The target is protein Ocr from Escherichia phage T7.

Target sequence: MAMSNMTYNNVFDHAYEMLKENIRYDDIRDTDDLHDAIHMAADNAVPHYYADIFSVMASEGIDLEFEDSGLMPDTKDVIRILQARIYEQLTIDLWEDAEDLLNEYLEEVEEYEEDEE

Starting binder sequence: MKIAEFDYETLSGISSHVEVYEEGDKLVVYLVEVDNKTGEIKEYTIILKGNRIEDLLNPLDQSQELTALYLLIIKHNYAKGKLDDDVEVEKKVR

Structure prediction before any mutation:
């Protein structure tokens, strides 16, 4: 990934907290169910950083022309490009931490359910 | 008539002040950027006409982040000489 470490780290930290919340709110208890939680966490975090991600990509010389007109790209097309640039690496990195987050949640749930009678 | 005013800052340390004015059938945007590391100031006047007016008004109503993204897209294409006729930019550097 060619994004600056500072920008990427902020996006990741935000997405990490969203993943933690998604596991709890959706009551995820199985690693097979983490896929959607991880992608939702990325979807929740990345929009907060579009301007910063674009700034990094622009400094790398990314050409954002429309194929048919040579006019300025639509904001939606730019967003699609920003997402394609960051989502693959972000989800890979979130998966590396996902089992630990799940285990932390399962320990909390086990404690609470043992206290309920 | 001024219709919006806000500030935003990027993670790279560029602080921006944005003012948007409605003037007849166009929008005039004044953008002042300060590089917090160097103190360099850049001023832009951006004029939007025709269909490009909605390209600013829609994000302006939704979020500052989307508005900042759109203004960065304009700056990027200005620097590449690829603005369409409905977007005019004047840049000053202090």
């Amino acid at each position: 990934m060619a994004m600056s470490n500072m920008t990427y780290n902020n996006v990741f930290d935000h997405a990490y907290e969203m993943l933690k919340e998604n596991i709890r709110y959706d009551d995820i208890r199985d690693t097979d169910d983490l896929h959607d939680a991880i992608h939702m966490a990325a979807d929740n975090a990345v929009p907060h950083y579009y301007a910063d991600i674009f700034s990094v990509m622009a400094s790398e010389g990314i050409d954002l022309e429309f194929e048919d007109s040579g006019l300025m790209p639509d904001t939606k097309d730019v967003i699609r490009i920003l997402q394609a640039r960051i989502y693959e690496q972000l989800t890979i990195d979130l998966w590396e931490d996902a089992e630990d987050l799940l285990n932390e949640y399962l320990e909390e749930v086990e404690e609470y359910e043992e206290d309920e009678e | 008539m001024k219709i919006a005013e806000f500030d935003y800052e990027t993670l790279s340390g560029i602080s921006s002040h944005v003012e948007v004015y409605e003037e007849g059938d166009k929008l005039v945007v004044y953008l002042v950027e300060v590089d917090n590391k160097t103190g360099e100031i850049k001023e832009y006047t951006i004029i939007l006409k025709g269909n490009r007016i909605e390209d600013l008004l829609n994000p302006l109503d939704q979020s500052q982040e989307l508005t900042a993204l759109y203004l960065l897209i304009i700056k990027h294409n200005y620097a590449k000489g690829k603005l369409d006729d409905d977007v005019e930019v004047e840049k000053k550097v202090r």

All structures and binding effects here are computed predictions, and experiments might show otherwise.

## Mutant 1: L83W

The substitution L83W left computed binding about the same. In a binder loop, L83 had rested against target M72, whereas tryptophan only grazed target G70 and L71. Binder L48 and R52 picked up contacts with M72, possibly offsetting the loss. The starting design remained the parent sequence, the one on which the next mutant was built.

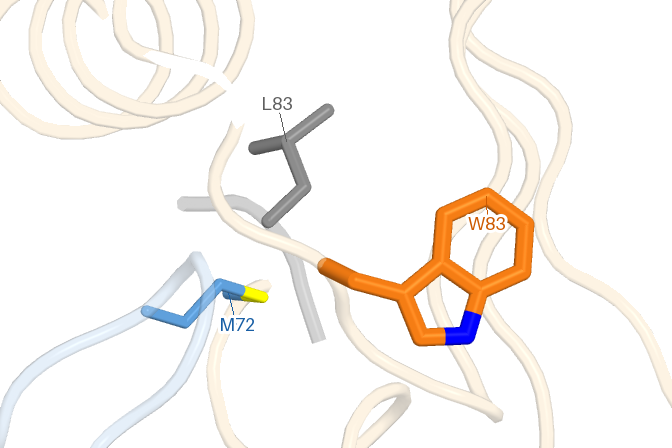
L83W near target M72, with the old side chain in gray, the new one in orange and target residues in blue. Dashes in these pictures mark polar contacts in a single prediction; a bond that most other predictions lack is treated as absent in the text.

## Mutant 2: K82Y

The K82Y mutant was predicted to bind more weakly and was dropped. The loop lysine had formed a salt bridge with target E65; tyrosine instead hydrogen-bonded to target D63 and lay against G70 and L71. Binder E65, L69 and N77, all in the second helix, lost contacts, suggesting that accommodating the ring disturbed that helix's fit.

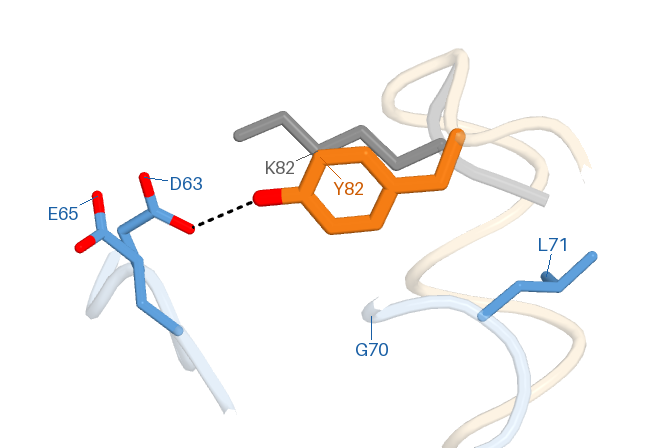
K82Y with target D63, E65, G70 and L71.

## Mutant 3: K80I

Computed binding went down with K80I, so lysine stayed. This position in the binder's second helix gave up a salt bridge with target D63, and isoleucine found no lasting partner. Farther away, binder E65 lost its hydrogen bonds to the backbone of target Y50 and A51.

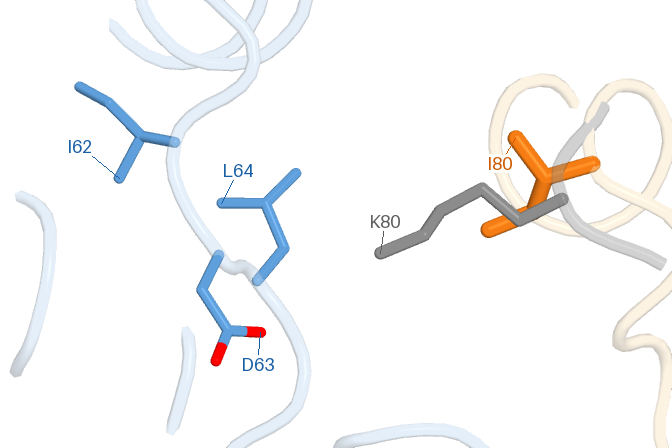
K80I beside target I62, D63 and L64.

## Mutant 4: I73A

I73A was predicted to weaken binding greatly and was rejected. From the second helix, isoleucine had reached target F54, P73 and V78. The alanine mutant could not be placed reliably on the target, so its contacts were unknown. A methyl group was probably too small to fill this hydrophobic site.

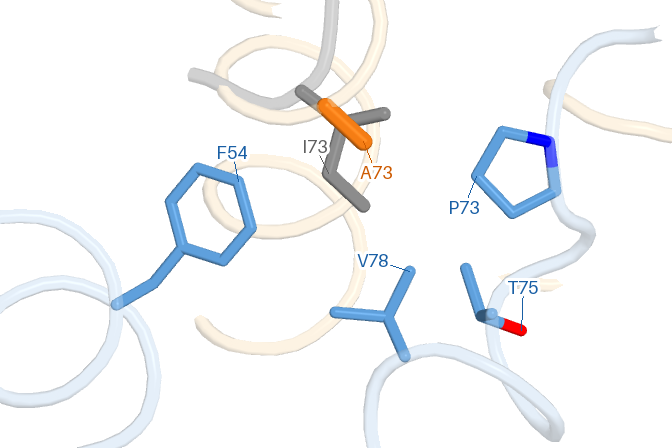
I73A among target F54, P73, T75 and V78.

## Mutant 5: K80L

With K80L, predicted binding hardly moved, and the parent sequence stood. Like isoleucine, leucine lost the salt bridge to target D63 and made no stable contact, so that loss alone could not explain K80I. Leucine may have been tolerated because it suits a helix better than β-branched isoleucine does.

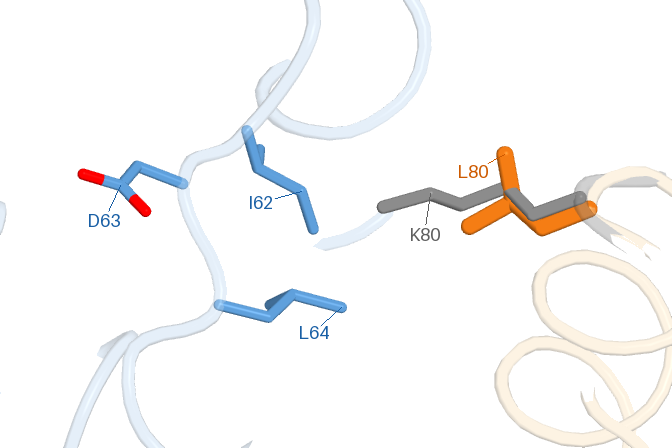
K80L beside target I62, D63 and L64.

## Mutant 6: K82L

K82L made no clear difference to computed binding and was not kept. The salt bridge to target E65 gave way to glancing contact with target G70 and M72. This charge pair therefore seemed dispensable, and its loss was unlikely to be the whole problem with K82Y.

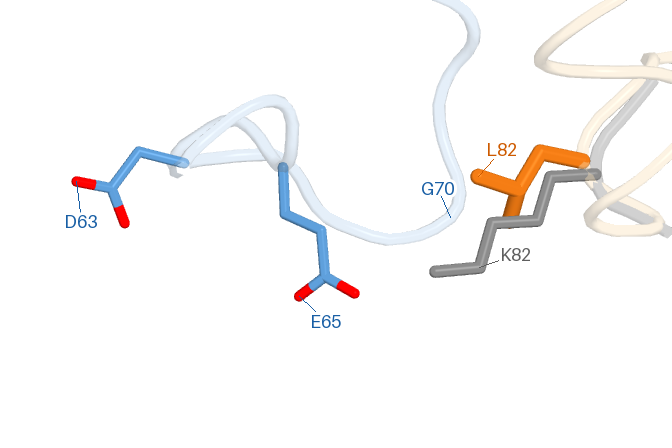
K82L with target D63, E65 and G70.

## Mutant 7: H76K

Weaker binding was predicted for H76K, and histidine was retained. Both side chains touched target F54 from the second helix. Binder K80 gained a salt bridge with target E67, while binder L83 left target M72. These exchanges did not clearly explain the decline, although a flexible lysine might fit against F54 less well than a compact ring.

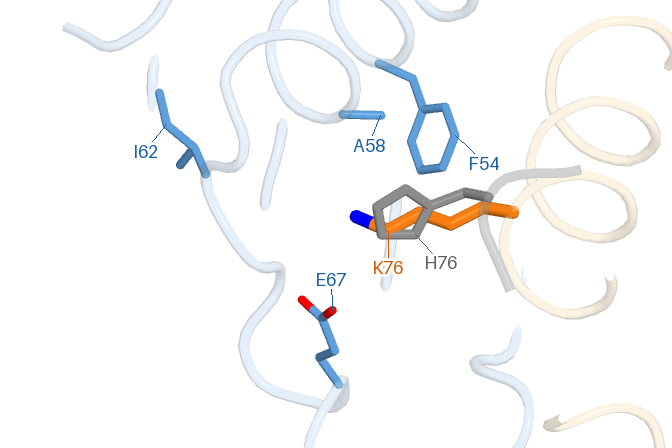
H76K with target F54, A58, I62 and E67.

## Mutant 8: K82V

The K82V mutant roughly matched the parent sequence in computed binding and was set aside. Valine lost the salt bridge and only brushed target E65 and M72. As with leucine, an aliphatic residue appeared acceptable in this loop but offered no advantage.

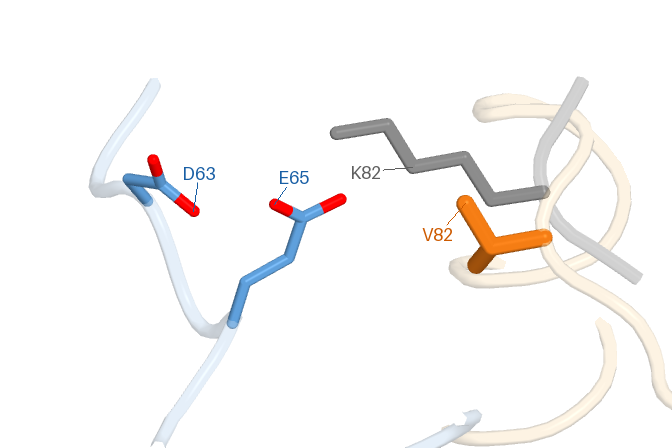
K82V near target D63 and E65.

## Mutant 9: N77Y

N77Y was predicted to strengthen binding, and this mutant became the parent sequence. Asparagine in the second helix had contacted only target M72; tyrosine spanned L71, M72 and P73. Binder R52 also gained a hydrogen bond to the M72 backbone. Better nonpolar coverage of this target loop plausibly outweighed the loss of binder E65's hydrogen bonds to target Y50 and A51.

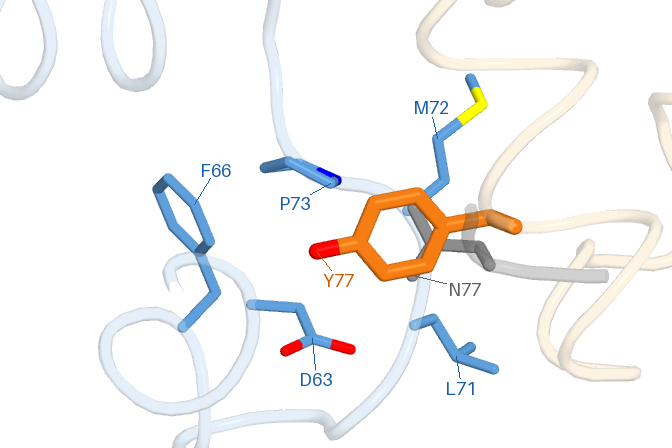
N77Y with target D63, F66, L71, M72 and P73.

## Mutant 10: H76Y

Computed binding fell when H76Y was added, so it was discarded. Histidine had touched target F54 and A58, and tyrosine kept both while also reaching L64. However, binder K82 lost its backbone hydrogen bond with target M72. The larger ring may have displaced the neighboring target loop, at a cost that the added contacts did not repay.

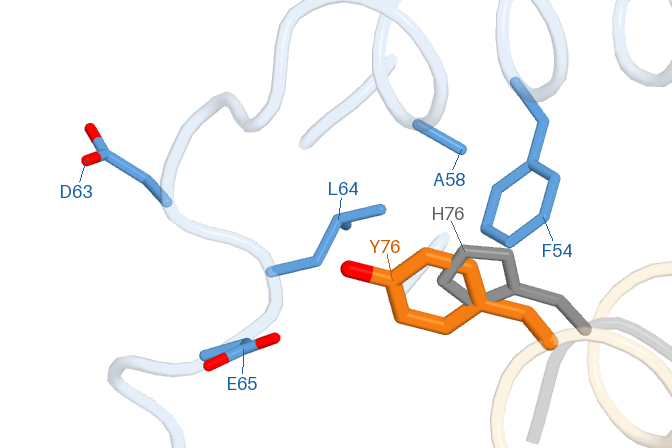
H76Y with target F54, A58, D63, L64 and E65.

## Mutant 11: T10L

The T10L mutant was predicted to bind more tightly and became the parent sequence, now carrying T10L+N77Y. Threonine in the binder's first strand had scarcely reached target D52, whereas leucine settled against both A51 and D52. Binder E65 also regained its hydrogen bonds to the target backbone. The longer, nonpolar side chain probably helped seat this part of the interface.

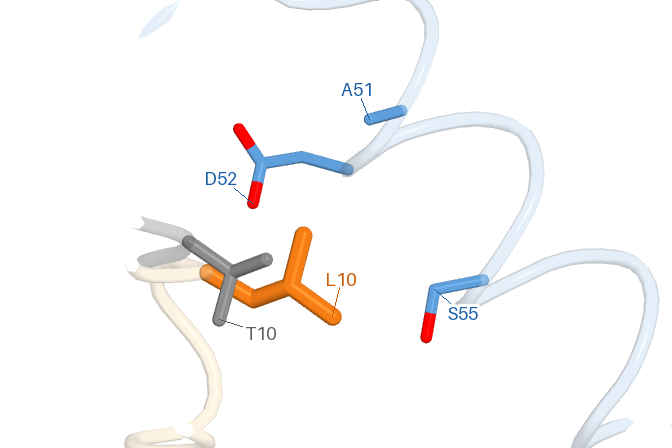
T10L beside target A51, D52 and S55.

## Mutant 12: E65K

E65K sent computed binding sharply down and was rejected. This glutamate in the binder's second helix lay close to target D52, so reversing its charge might have looked attractive. Yet it also contacted target H48 and Y49 and hydrogen-bonded to the backbone of Y50 and A51. No dependable bound arrangement emerged with lysine, perhaps because its ammonium group cannot accept hydrogen bonds from backbone amides as a carboxylate can.

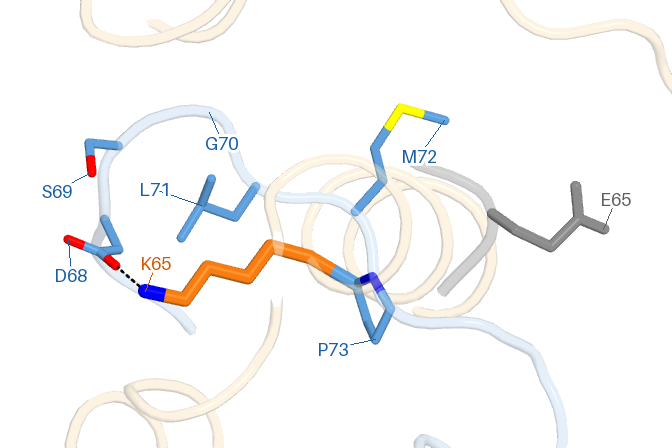
E65K, with the old binder laid onto the new pose and target D68, S69, G70, L71, M72 and P73 drawn.

## Mutant 13: D55H

Predicted binding stayed level with D55H, which was not carried forward. In the binder's first helix, aspartate had sat near the like charge of target D74, and histidine made contact with that residue instead. Any relief from repulsion may have been canceled as binder E65 again lost its hydrogen bonds to the target backbone.

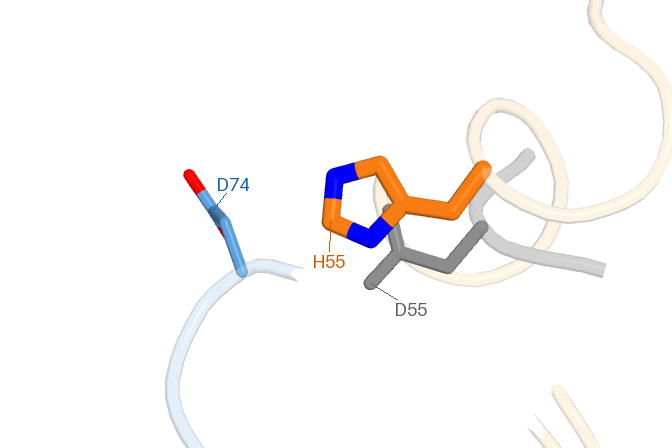
D55H next to target D74.

## Mutant 14: Y77L

Y77L had little effect on computed binding, so the parent sequence kept tyrosine. Of the ring's contacts with target L71, M72 and P73, leucine preserved only P73, while binder K82 gained a salt bridge with target D68. Taken with N77Y, this suggested that hydrophobic character mattered more here than aromaticity.

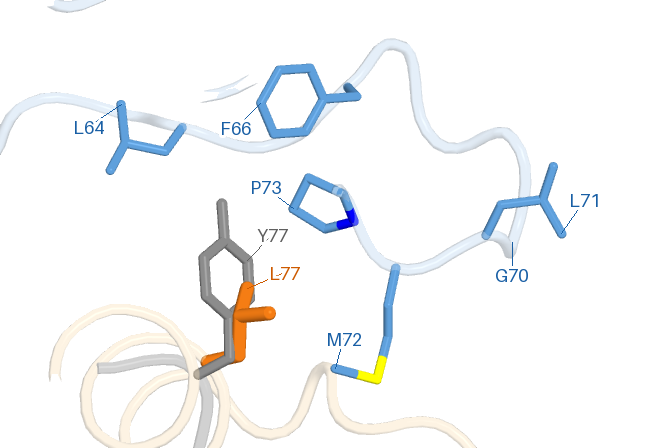
Y77L with target L64, F66, G70, L71, M72 and P73.

## Mutant 15: I73M

Computed binding went up slightly with I73M, and the substitution was kept. Methionine met the same target residues as isoleucine had in the parent sequence: F54, M72, T75 and V78. Elsewhere, binder L83 regained target M72 and binder Y77 lost target L71. The contacts gave no clear cause, though the flexible methionine may have fitted the site a little better.

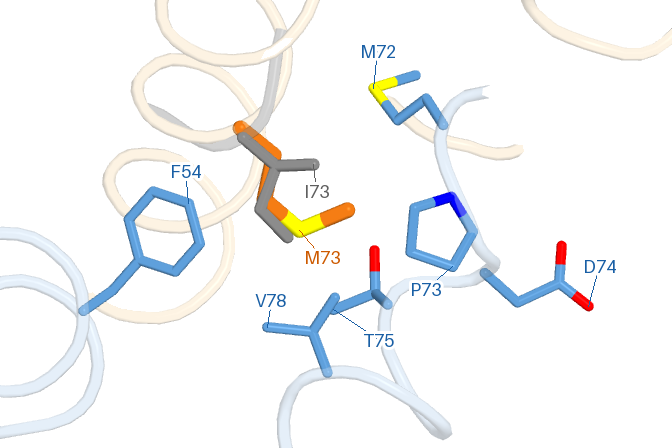
I73M among target F54, M72, P73, D74, T75 and V78.

## The resulting design and its lessons

The best design was T10L+I73M+N77Y, predicted to bind far more tightly than the starting binder.

Final binder sequence: MKIAEFDYELLSGISSHVEVYEEGDKLVVYLVEVDNKTGEIKEYTIILKGNRIEDLLNPLDQSQELTALYLLMIKHYYAKGKLDDDVEVEKKVR

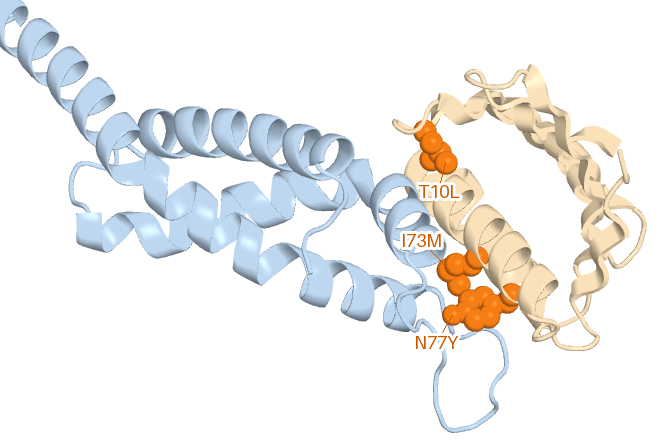
The whole final complex, with the target in pale blue, the binder in pale orange and the side chains that differ from the start as orange spheres.

The predictions favored a hydrophobic face on the binder's second helix, where L66, L69, L72 and M73 together covered target Y50, A51, F54, T75, V78, I79 and L82. Of these binder positions only 73 was varied, and it called for a sizable nonpolar side chain, with methionine slightly ahead of isoleucine. Nearby, histidine at binder position 76 did better than either lysine or tyrosine.

Two regions flanked this core. At the target loop around M72 and P73, the predictions favored tyrosine at binder position 77, with leucine about as good. At target H48 to D52, they favored leucine at binder position 10, next to L11, and glutamate at 65, apparently for its hydrogen bonds to the target backbone.

The changes most worth avoiding, by these predictions, were shrinking binder position 73 to alanine and reversing the charge at 65. Isoleucine at 80 and tyrosine at 82 were also unfavorable, although the salt bridge at either position could be given up for leucine with little change in computed binding.